# Antibody variants against a Pseudomonas winged helix-turn-helix protein

A tyrosine projecting from a β-strand marked the modelled binding site on the target, a winged helix-turn-helix domain-containing protein from Pseudomonas. Near it lay an isoleucine, a methionine, several charged residues and the end of a helix. The binder was an antibody Fv. All structures were computed, and the effect of each edit was inferred from the predicted interface rather than measured.

Target sequence: MTRHSSTEQDRKMSEALRNGPVSTIEAAKNLDIVQPPNTIRRLRKKGHEIRTYWTHQSTEPGRPPHRVAKYILMREAS

Starting design: VH: QVQLVQSGAEVKKPGASVKVSCKASGYTFTEGFYNWMRQAPGQGLEWMGWILVGAGITKYADKFQGRVTFTLDTSISTAYMELSRLRSDDTAVYYCARTKDDTLDLYYWGQGTLVTVSS VL: DVVMTQSPLSLPVTLGQPASISCRSSQSLVSSKGDILLHWYLQKPGQSPQLLIYKVSNRASGVPDRFSGSGSGTDFTLKISRVEAEDVGVYYCMQTIGMTITFGQGTKLEIK

Computed backbone of the complex, before any changes:
């Protein structure tokens, strides 16, 4: 299985979402998800109920917080 | 010092509603979850659900779906739990709790609020 | 739904002796990161629950080292190496997989 296959990315993302909200930054950095919105779209098509919400997070000292998308799993597909 | 302080004990009749508050002090929470649990006399702990700070997204345990509502007033760092159509087996101590981070390992607990439902 | 089963439900212990409490889940509690999302709480008489152990084996701040936790993805154990009078109360295991919470039934520890 390749590191970036959509099947592997979907698996990694769905498993991470079982444990709590996952940001786009975390998905890219820690899970090697190439395009998190595309992964979320595929998981939604499979029947997972996933909500997107926005937070403001400071990523560097001295910079204003910026908007970060986060995903939260409400119900797994049957 | 983080504290969760809950509203005082309540006595209610069957069919009524109760609203319990949970005020956080010692830290301003901008993220994370308030969790609600209850404990009937002599019984174990039962999870009722959570509400996500900021987004206001809620998840209710199936048993309480349709009877419980969680809300927030972030301006006063307070979470609320409202349980409607009370019946005698809703008599319990109700707890709010939060984690130190984004996990659900509940570290901070309120002191509990006794709700008694009797005719 | 994840079911958490504790045993024993009542545990009389002689002061100074070891105690052991088991907790079993109906499904694996292993997260995608490899963490095992099983936690232990103590509720002393008249008090709110307090966190003892998180993620199987990590003691919460201020918890004495006579408390230890171990286990695998479905079978977990809390041990007290030497029971003290202050350890009296009800012990709960709790799982947090899938963004839901389930408690075990509780184990009441008493000094006999």
């Amino acid at each position: 299985m390749t590191r970036h296959s959509s099947t592997e990315q979907d698996r990694k993302m769905s498993e991470a979402l079982r444990n709590g909200p996952v940001s786009t930054i975390e998905a890219a950095k820690n899970l090697d998800i190439v395009q998190p919105p595309n992964t979320i779209r595929r998981l939604r098509k499979k029947g997972h109920e996933i909500r997107t919400y926005w937070t403001h997070q400071s990523t560097e000292p001295g910079r204003p917080p910026h908007r970060v998308a986060k995903y939260i799993l409400m119900r797994e597909a049957s | 010092q983080v504290q969760l302080v809950q509203s005082g004990a309540e006595v209610k009749k069957p069919g009524a509603s109760v609203k319990v508050s949970c005020k956080a002090s010692g830290y301003t929470f901008t993220e994370g979850f308030y969790n609600w649990m209850r404990q009937a006399p002599g019984q174990g702990l039962e999870w009722m659900g959570w509400i996500l700070v900021g987004a206001g997204i809620t998840k209710y345990a199936d048993k309480f779906q349709g009877r419980v509502t969680f809300t927030l007033d972030t301006s006063i760092s307070t979470a609320y739990m409202e349980l409607s159509r009370l019946r005698s087996d809703d008599t319990a101590v109700y707890y709010c709790a939060r984690t130190k981070d984004d996990t659900l390992d509940l570290y901070y607990w309120g002191q509990g609020t006794l709700v008694t439902v009797s005719s | 739904d994840v079911v958490m089963t504790q045993s024993p439900l009542s545990l009389p212990v002689t002061l100074g002796q070891p105690a052991s409490i088991s907790c079993r889940s109906s499904q694996s509690l292993v997260s995608s990161k490899g963490d095992i999302l099983l936690h232990w709480y103590l509720q002393k008489p008249g008090q709110s629950p307090q966190l003892l152990i998180y993620k199987v084996s990590n003691r919460a701040s201020g918890v004495p080292d006579r408390f230890s936790g171990s286990g695998s993805g479905t079978d977990f154990t809390l041990k007290i190496s030497r029971v003290e009078a202050e350890d009296v109360g009800v012990y709960y295991c709790m799982q947090t997989i899938g963004m839901t919470i389930t408690f075990g039934q509780g184990t009441k520890l008493e000094i006999k």

Numbering runs sequentially along each chain. Binder residues are labelled heavy or light, and all others belong to the target. Each variant was compared with the parent sequence, the best design up to that point.

## The helix end and the strand face

The first variant had threonine in place of light Ser31, which lay against target Asn19, and glutamine in place of light Met99, which covered Asn19, Gly20 and Pro21 and shared a backbone hydrogen bond with Arg18. The pair was predicted to be harmless but was not kept. Threonine still met Asn19, while glutamine bonded to the Gly20 and Leu73 backbones, perhaps offsetting lost packing and a lost bond between light Ser32 and Asn19.

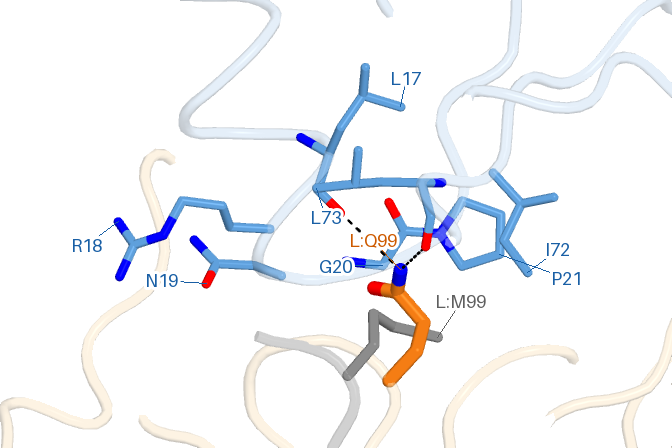
Glutamine (orange) in place of light Met99 (gray), with target Arg18, Gly20, Pro21 and Leu73 (blue). These views use one predicted model apiece and draw its polar contacts as dashes; only those that persist from model to model count as bonds in the text.

Next came valine in place of heavy Leu52 and aspartate in place of heavy Ile57. Both original residues rested on target Tyr53, and the isoleucine also reached Arg51 and Met74. This variant scored far below the parent sequence. No reliable complex emerged, though shortening one hydrophobic side chain and charging another plausibly disrupted packing around Tyr53.

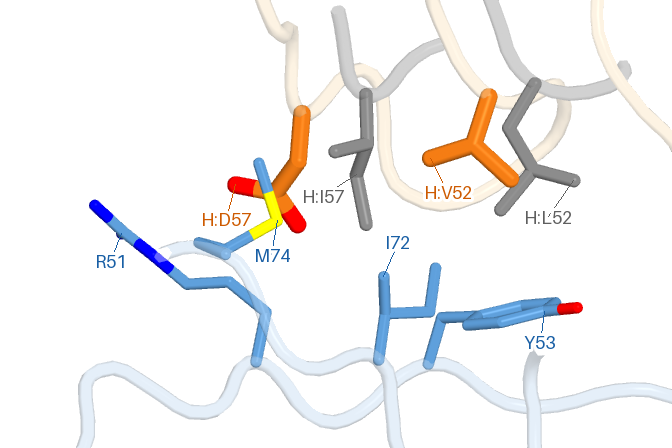
Valine in place of heavy Leu52 and aspartate in place of heavy Ile57, with target Arg51, Tyr53 and Met74.

Phenylalanine in place of heavy Leu52, on Tyr53, was paired with glutamine in place of light Met99, on the Gly20 loop. Predicted binding was far weaker, and the binder could not be placed with confidence. Since the glutamine had been tolerated earlier, the bulky ring was the likelier cause.

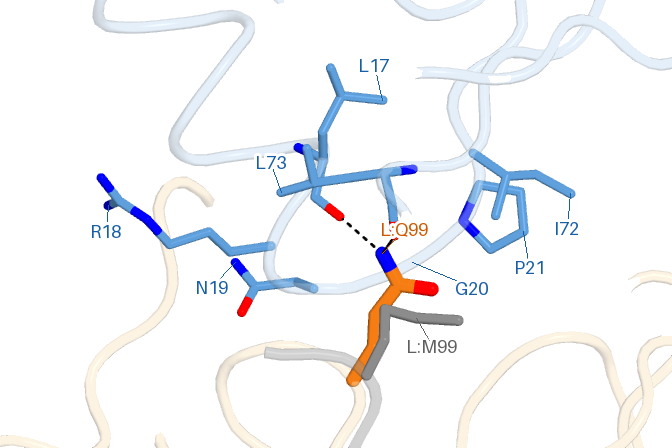
Glutamine in place of light Met99, near target Asn19, Gly20 and Pro21.

## The polar rim

Phenylalanine in place of heavy Glu31, the salt-bridge partner of target Lys70, accompanied threonine in place of light Ser31, beside Asn19. The variant scored about level with the parent sequence, which was retained. The ring only grazed Trp54, Thr55 and His56, and light-chain hydrogen bonds to Arg18 and Asn19 disappeared. This particular salt bridge therefore seemed dispensable.

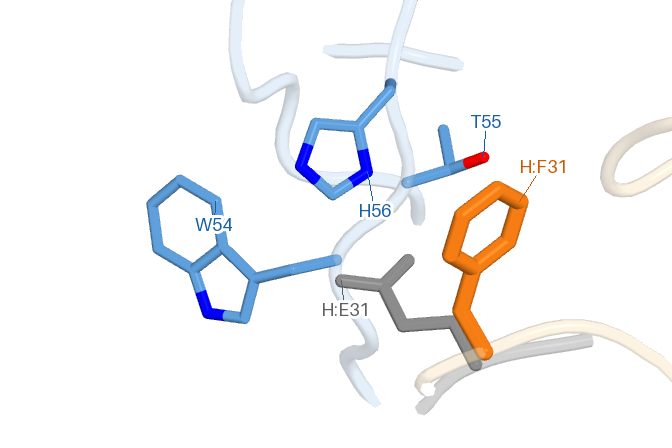
Phenylalanine in place of heavy Glu31, near target Trp54, Thr55 and His56, with the old binder overlaid on the new pose.

Another variant carried glutamate in place of heavy Lys100, which had no stable target contact, and arginine in place of light Gly98, whose backbone bonded to that of Arg18. Predicted binding was essentially unchanged, and neither edit was kept. The glutamate made no lasting contact and the arginine merely brushed Arg18 and Glu76, apparently adding little.

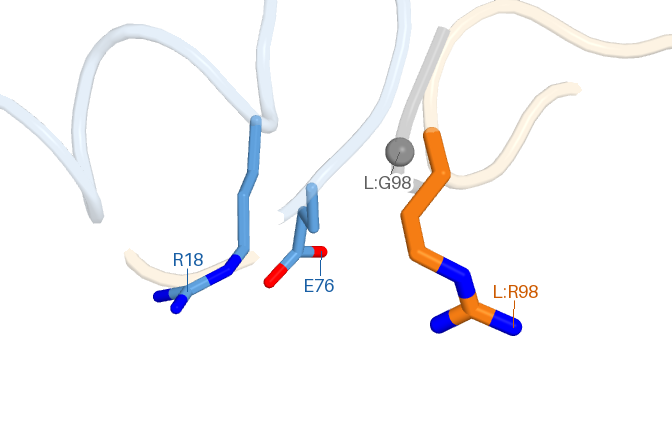
Arginine in place of light Gly98, near target Arg18 and Glu76.

Glutamine in place of heavy Ile57, which touched Arg51, Tyr53 and Met74, came with tyrosine in place of light Ser32, which touched Glu15 and bonded to Asn19 and the Ala16 backbone. Together they were expected to hurt. Glutamine bonded to Arg51 but left Tyr53 and Met74, while tyrosine lay against Glu15, Ala16 and Leu31 without serine's hydrogen bonds. Either loss could have been responsible.

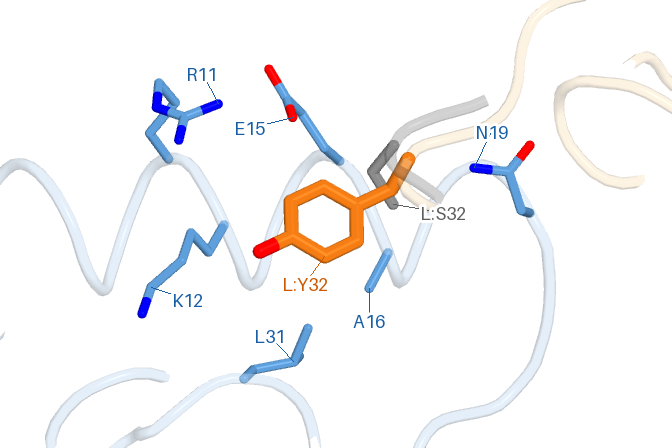
Tyrosine in place of light Ser32, with target Glu15, Ala16, Asn19 and Leu31.

## CDR-H2 around target Tyr53

Glutamate in place of heavy Gly54, which lacked a consistent contact, was combined with alanine in place of heavy Thr58, which skimmed Met74. This variant scored above the parent sequence and replaced it. Glutamate settled against Tyr53 and alanine still skimmed Met74, although heavy Asp102 lost its salt bridge to Lys70. Added packing on the tyrosine was a plausible explanation, but neither edit was tested alone.

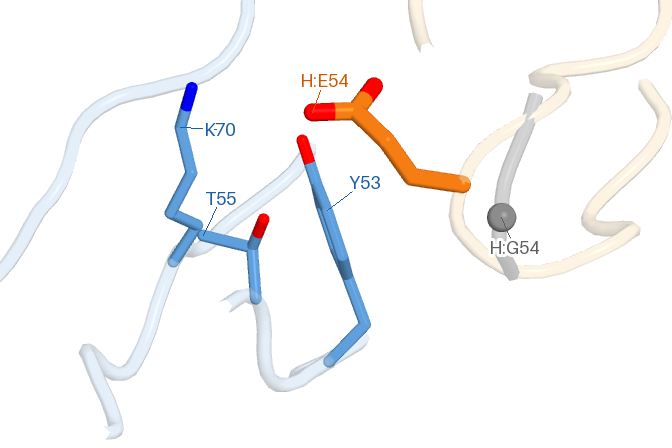
Glutamate in place of heavy Gly54, with target Tyr53, Thr55 and Lys70.

The following variant had lysine in place of heavy Leu52, against Tyr53, and phenylalanine in place of light Gln27, in marginal contact with Arg18. It was predicted to be very harmful. Lysine still lay on Tyr53 and the Lys70 salt bridge returned, while phenylalanine found no steady partner. The contacts alone did not explain the drop, though burying a charge may have been costly.

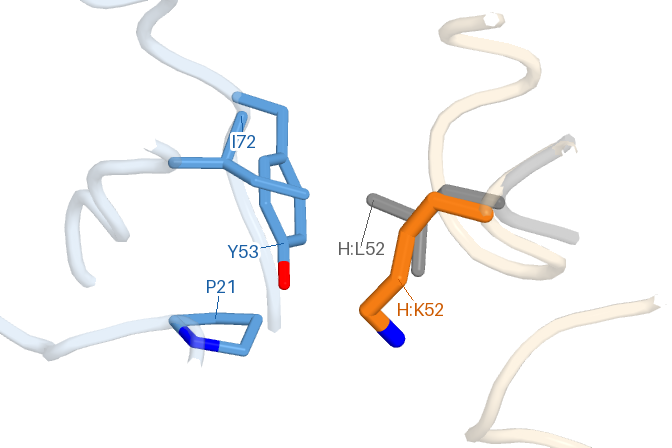
Lysine in place of heavy Leu52, with target Pro21, Tyr53 and Ile72.

## The light-chain loops at target Arg18 and Asn19

Tyrosine in place of light Ser31, now only just reaching Asn19, was tried with arginine in place of light Gly98, the backbone partner of Arg18. Predicted binding was weaker. Tyrosine pressed against Asn19, which lost its bond to light Ser32. The arginine made a backbone bond to Asn19 but sat near Arg18 without a salt bridge, suggesting uncompensated repulsion.

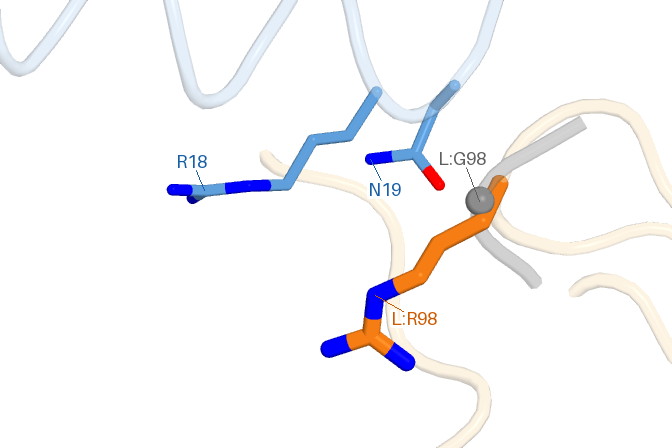
Arginine in place of light Gly98, with target Arg18 and Asn19.

At the same two contacts, asparagine in place of light Ser31 then accompanied arginine in place of light Gly98. This pair was expected to help and was carried forward. Asparagine touched Asn19 lightly, while arginine lay along Arg18 and formed a salt bridge with Glu76. Only light position 31 differed from the preceding variant, so its smaller side chain may have let the arginine settle more favorably.

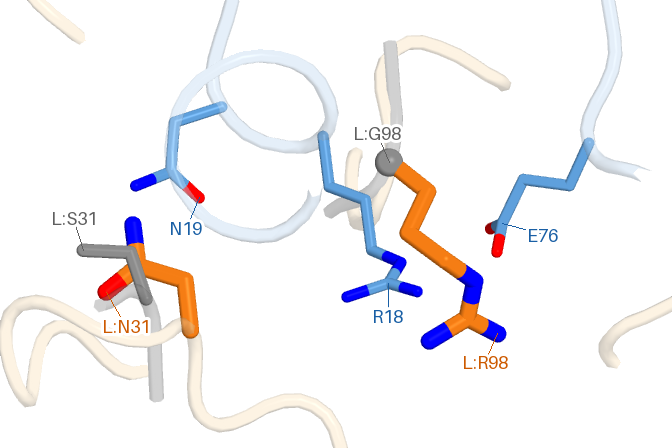
Asparagine in place of light Ser31 and arginine in place of light Gly98, with target Arg18, Asn19 and Glu76.

## The heavy-chain loops near target Lys70 and Ile72

Valine in place of heavy Trp50, which covered Ile72 and Met74, was paired with aspartate in place of heavy Glu54, on Tyr53. The result scored far below the parent sequence. Aspartate bonded to Tyr53 and paired with Lys70, but valine made no stable contact, heavy Phe33 left Ile72, and heavy Lys59 lost its bond to the Met74 backbone. The new polar contacts probably could not replace the broad tryptophan ring.

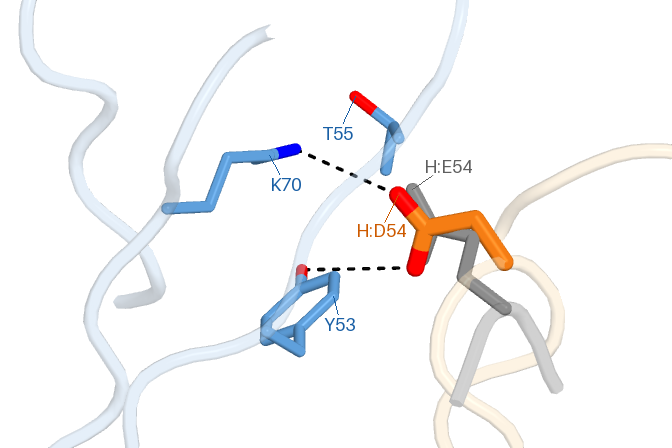
Aspartate in place of heavy Glu54, with target Tyr53, Thr55 and Lys70.

Isoleucine in place of heavy Asp105, which had no persistent target contact, came with serine in place of light Asn31, at the edge of Asn19. The edits were predicted to be helpful, and both entered the parent sequence. Serine nestled against Asn19, heavy Glu54 bonded to Thr55, and heavy Asp102 met Pro21 and regained Lys70. The isoleucine did not engage the target, so any contribution was probably indirect, perhaps through the shape of CDR-H3.

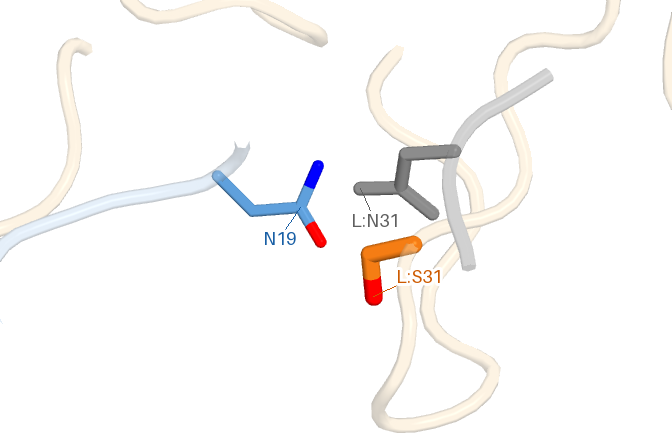
Serine in place of light Asn31, beside target Asn19.

## CDR-L3 between target Arg18 and Glu76

Glycine in place of heavy Ala58, which grazed Met74, was combined with asparagine in place of light Arg98, which paired with Glu76 close to the like-charged Arg18. The variant scored below the parent sequence. Glycine still grazed Met74, but the salt bridge vanished, and light Ser31, light Ser32 and light Ile97 lost contacts with Asn19. A looser hold on the helix end or a more flexible CDR-H2 could have accounted for this.

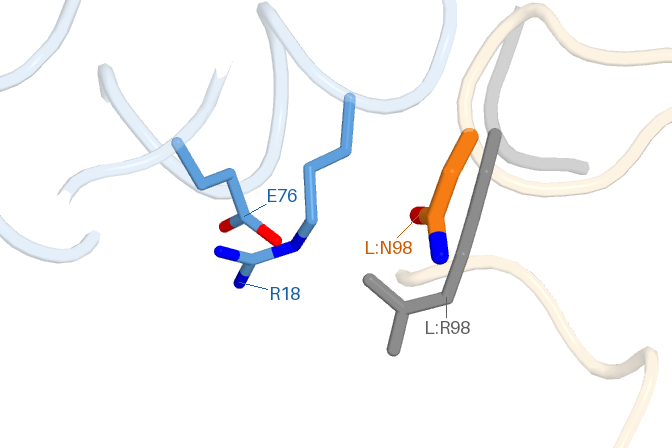
Asparagine in place of light Arg98, with target Arg18 and Glu76.

Aspartate in place of heavy Leu52, on Tyr53, accompanied phenylalanine in place of light Arg98, the partner of Glu76. These edits were expected to hurt severely. Aspartate exchanged packing on Tyr53 for a hydrogen bond, and phenylalanine scarcely reached Arg18 and Asn19. The edits were not separated, but the size of the drop matched every other variant lacking that leucine.

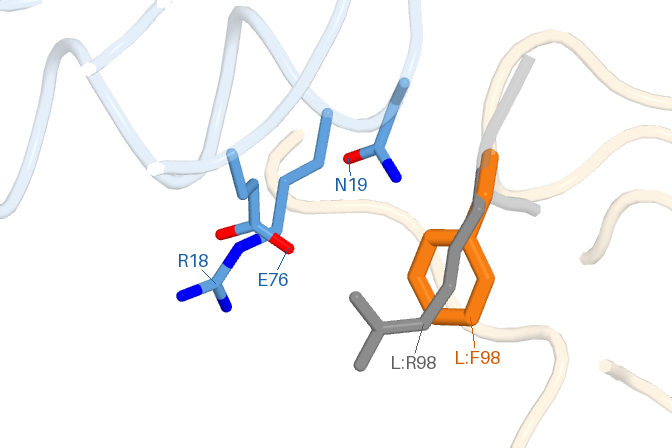
Phenylalanine in place of light Arg98, with target Arg18, Asn19 and Glu76.

Leucine in place of heavy Thr28, which had no regular target partner, was tried with tyrosine in place of light Arg98, between Arg18 and Glu76. The combination was predicted to be harmless, and the parent sequence stood. Leucine gained no contact, while tyrosine rested on Arg18, possibly making up for the lost salt bridge.

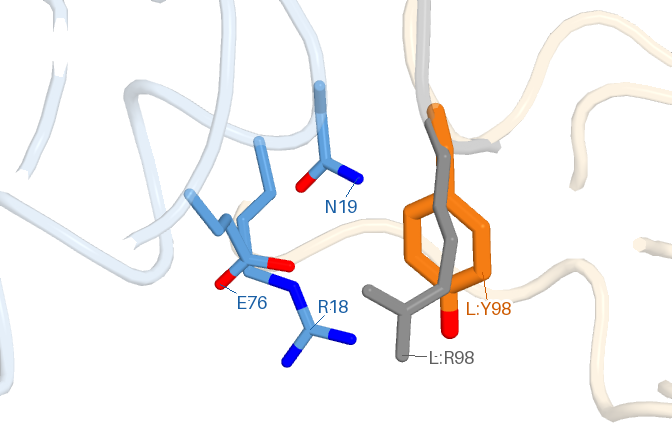
Tyrosine in place of light Arg98, with target Arg18, Asn19 and Glu76.

## The whole interface

The best design had glutamate in place of heavy Gly54, alanine in place of heavy Thr58, isoleucine in place of heavy Asp105 and arginine in place of light Gly98. It scored far above the start, with a confidently predicted interface.

Final design: VH: QVQLVQSGAEVKKPGASVKVSCKASGYTFTEGFYNWMRQAPGQGLEWMGWILVEAGIAKYADKFQGRVTFTLDTSISTAYMELSRLRSDDTAVYYCARTKDDTLILYYWGQGTLVTVSS VL: DVVMTQSPLSLPVTLGQPASISCRSSQSLVSSKGDILLHWYLQKPGQSPQLLIYKVSNRASGVPDRFSGSGSGTDFTLKISRVEAEDVGVYYCMQTIRMTITFGQGTKLEIK

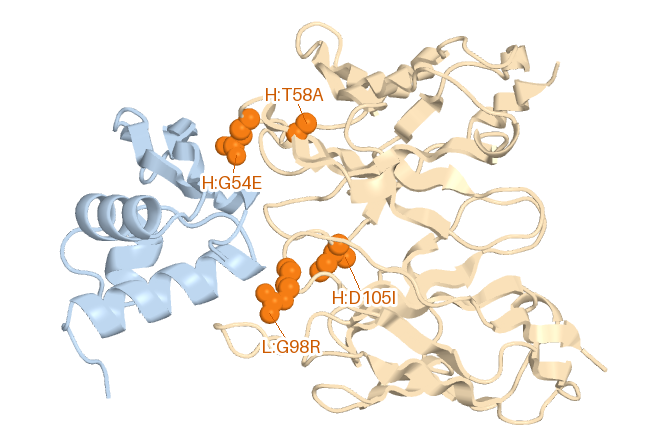
The final complex, with the target pale blue, the binder pale orange and side chains that differ from the start as orange spheres.

The predictions favored hydrophobic cover across the target's strands: heavy Trp50 on Ile72 and Met74, heavy Leu52 on Tyr53, and heavy Ile57 on Arg51 and Met74. Heavy Phe33, never edited, extended this cover to Pro21. Polar contacts surrounded it, from heavy Glu54 to Thr55, heavy Lys59 to the Met74 backbone and heavy Asp102 to Lys70.

At the helix end, they favored small polar side chains at light positions 31 and 32, beside Asn19. Light position 98 suited an arginine that reached Glu76 and tolerated a tyrosine lying on Arg18.

Although edits always came in pairs, the predictions argued most strongly against replacing heavy Leu52 with a smaller, aromatic or charged residue. They also disfavored variants with a small residue at heavy position 50, a polar one at heavy position 57, or tyrosine at light position 31 or 32.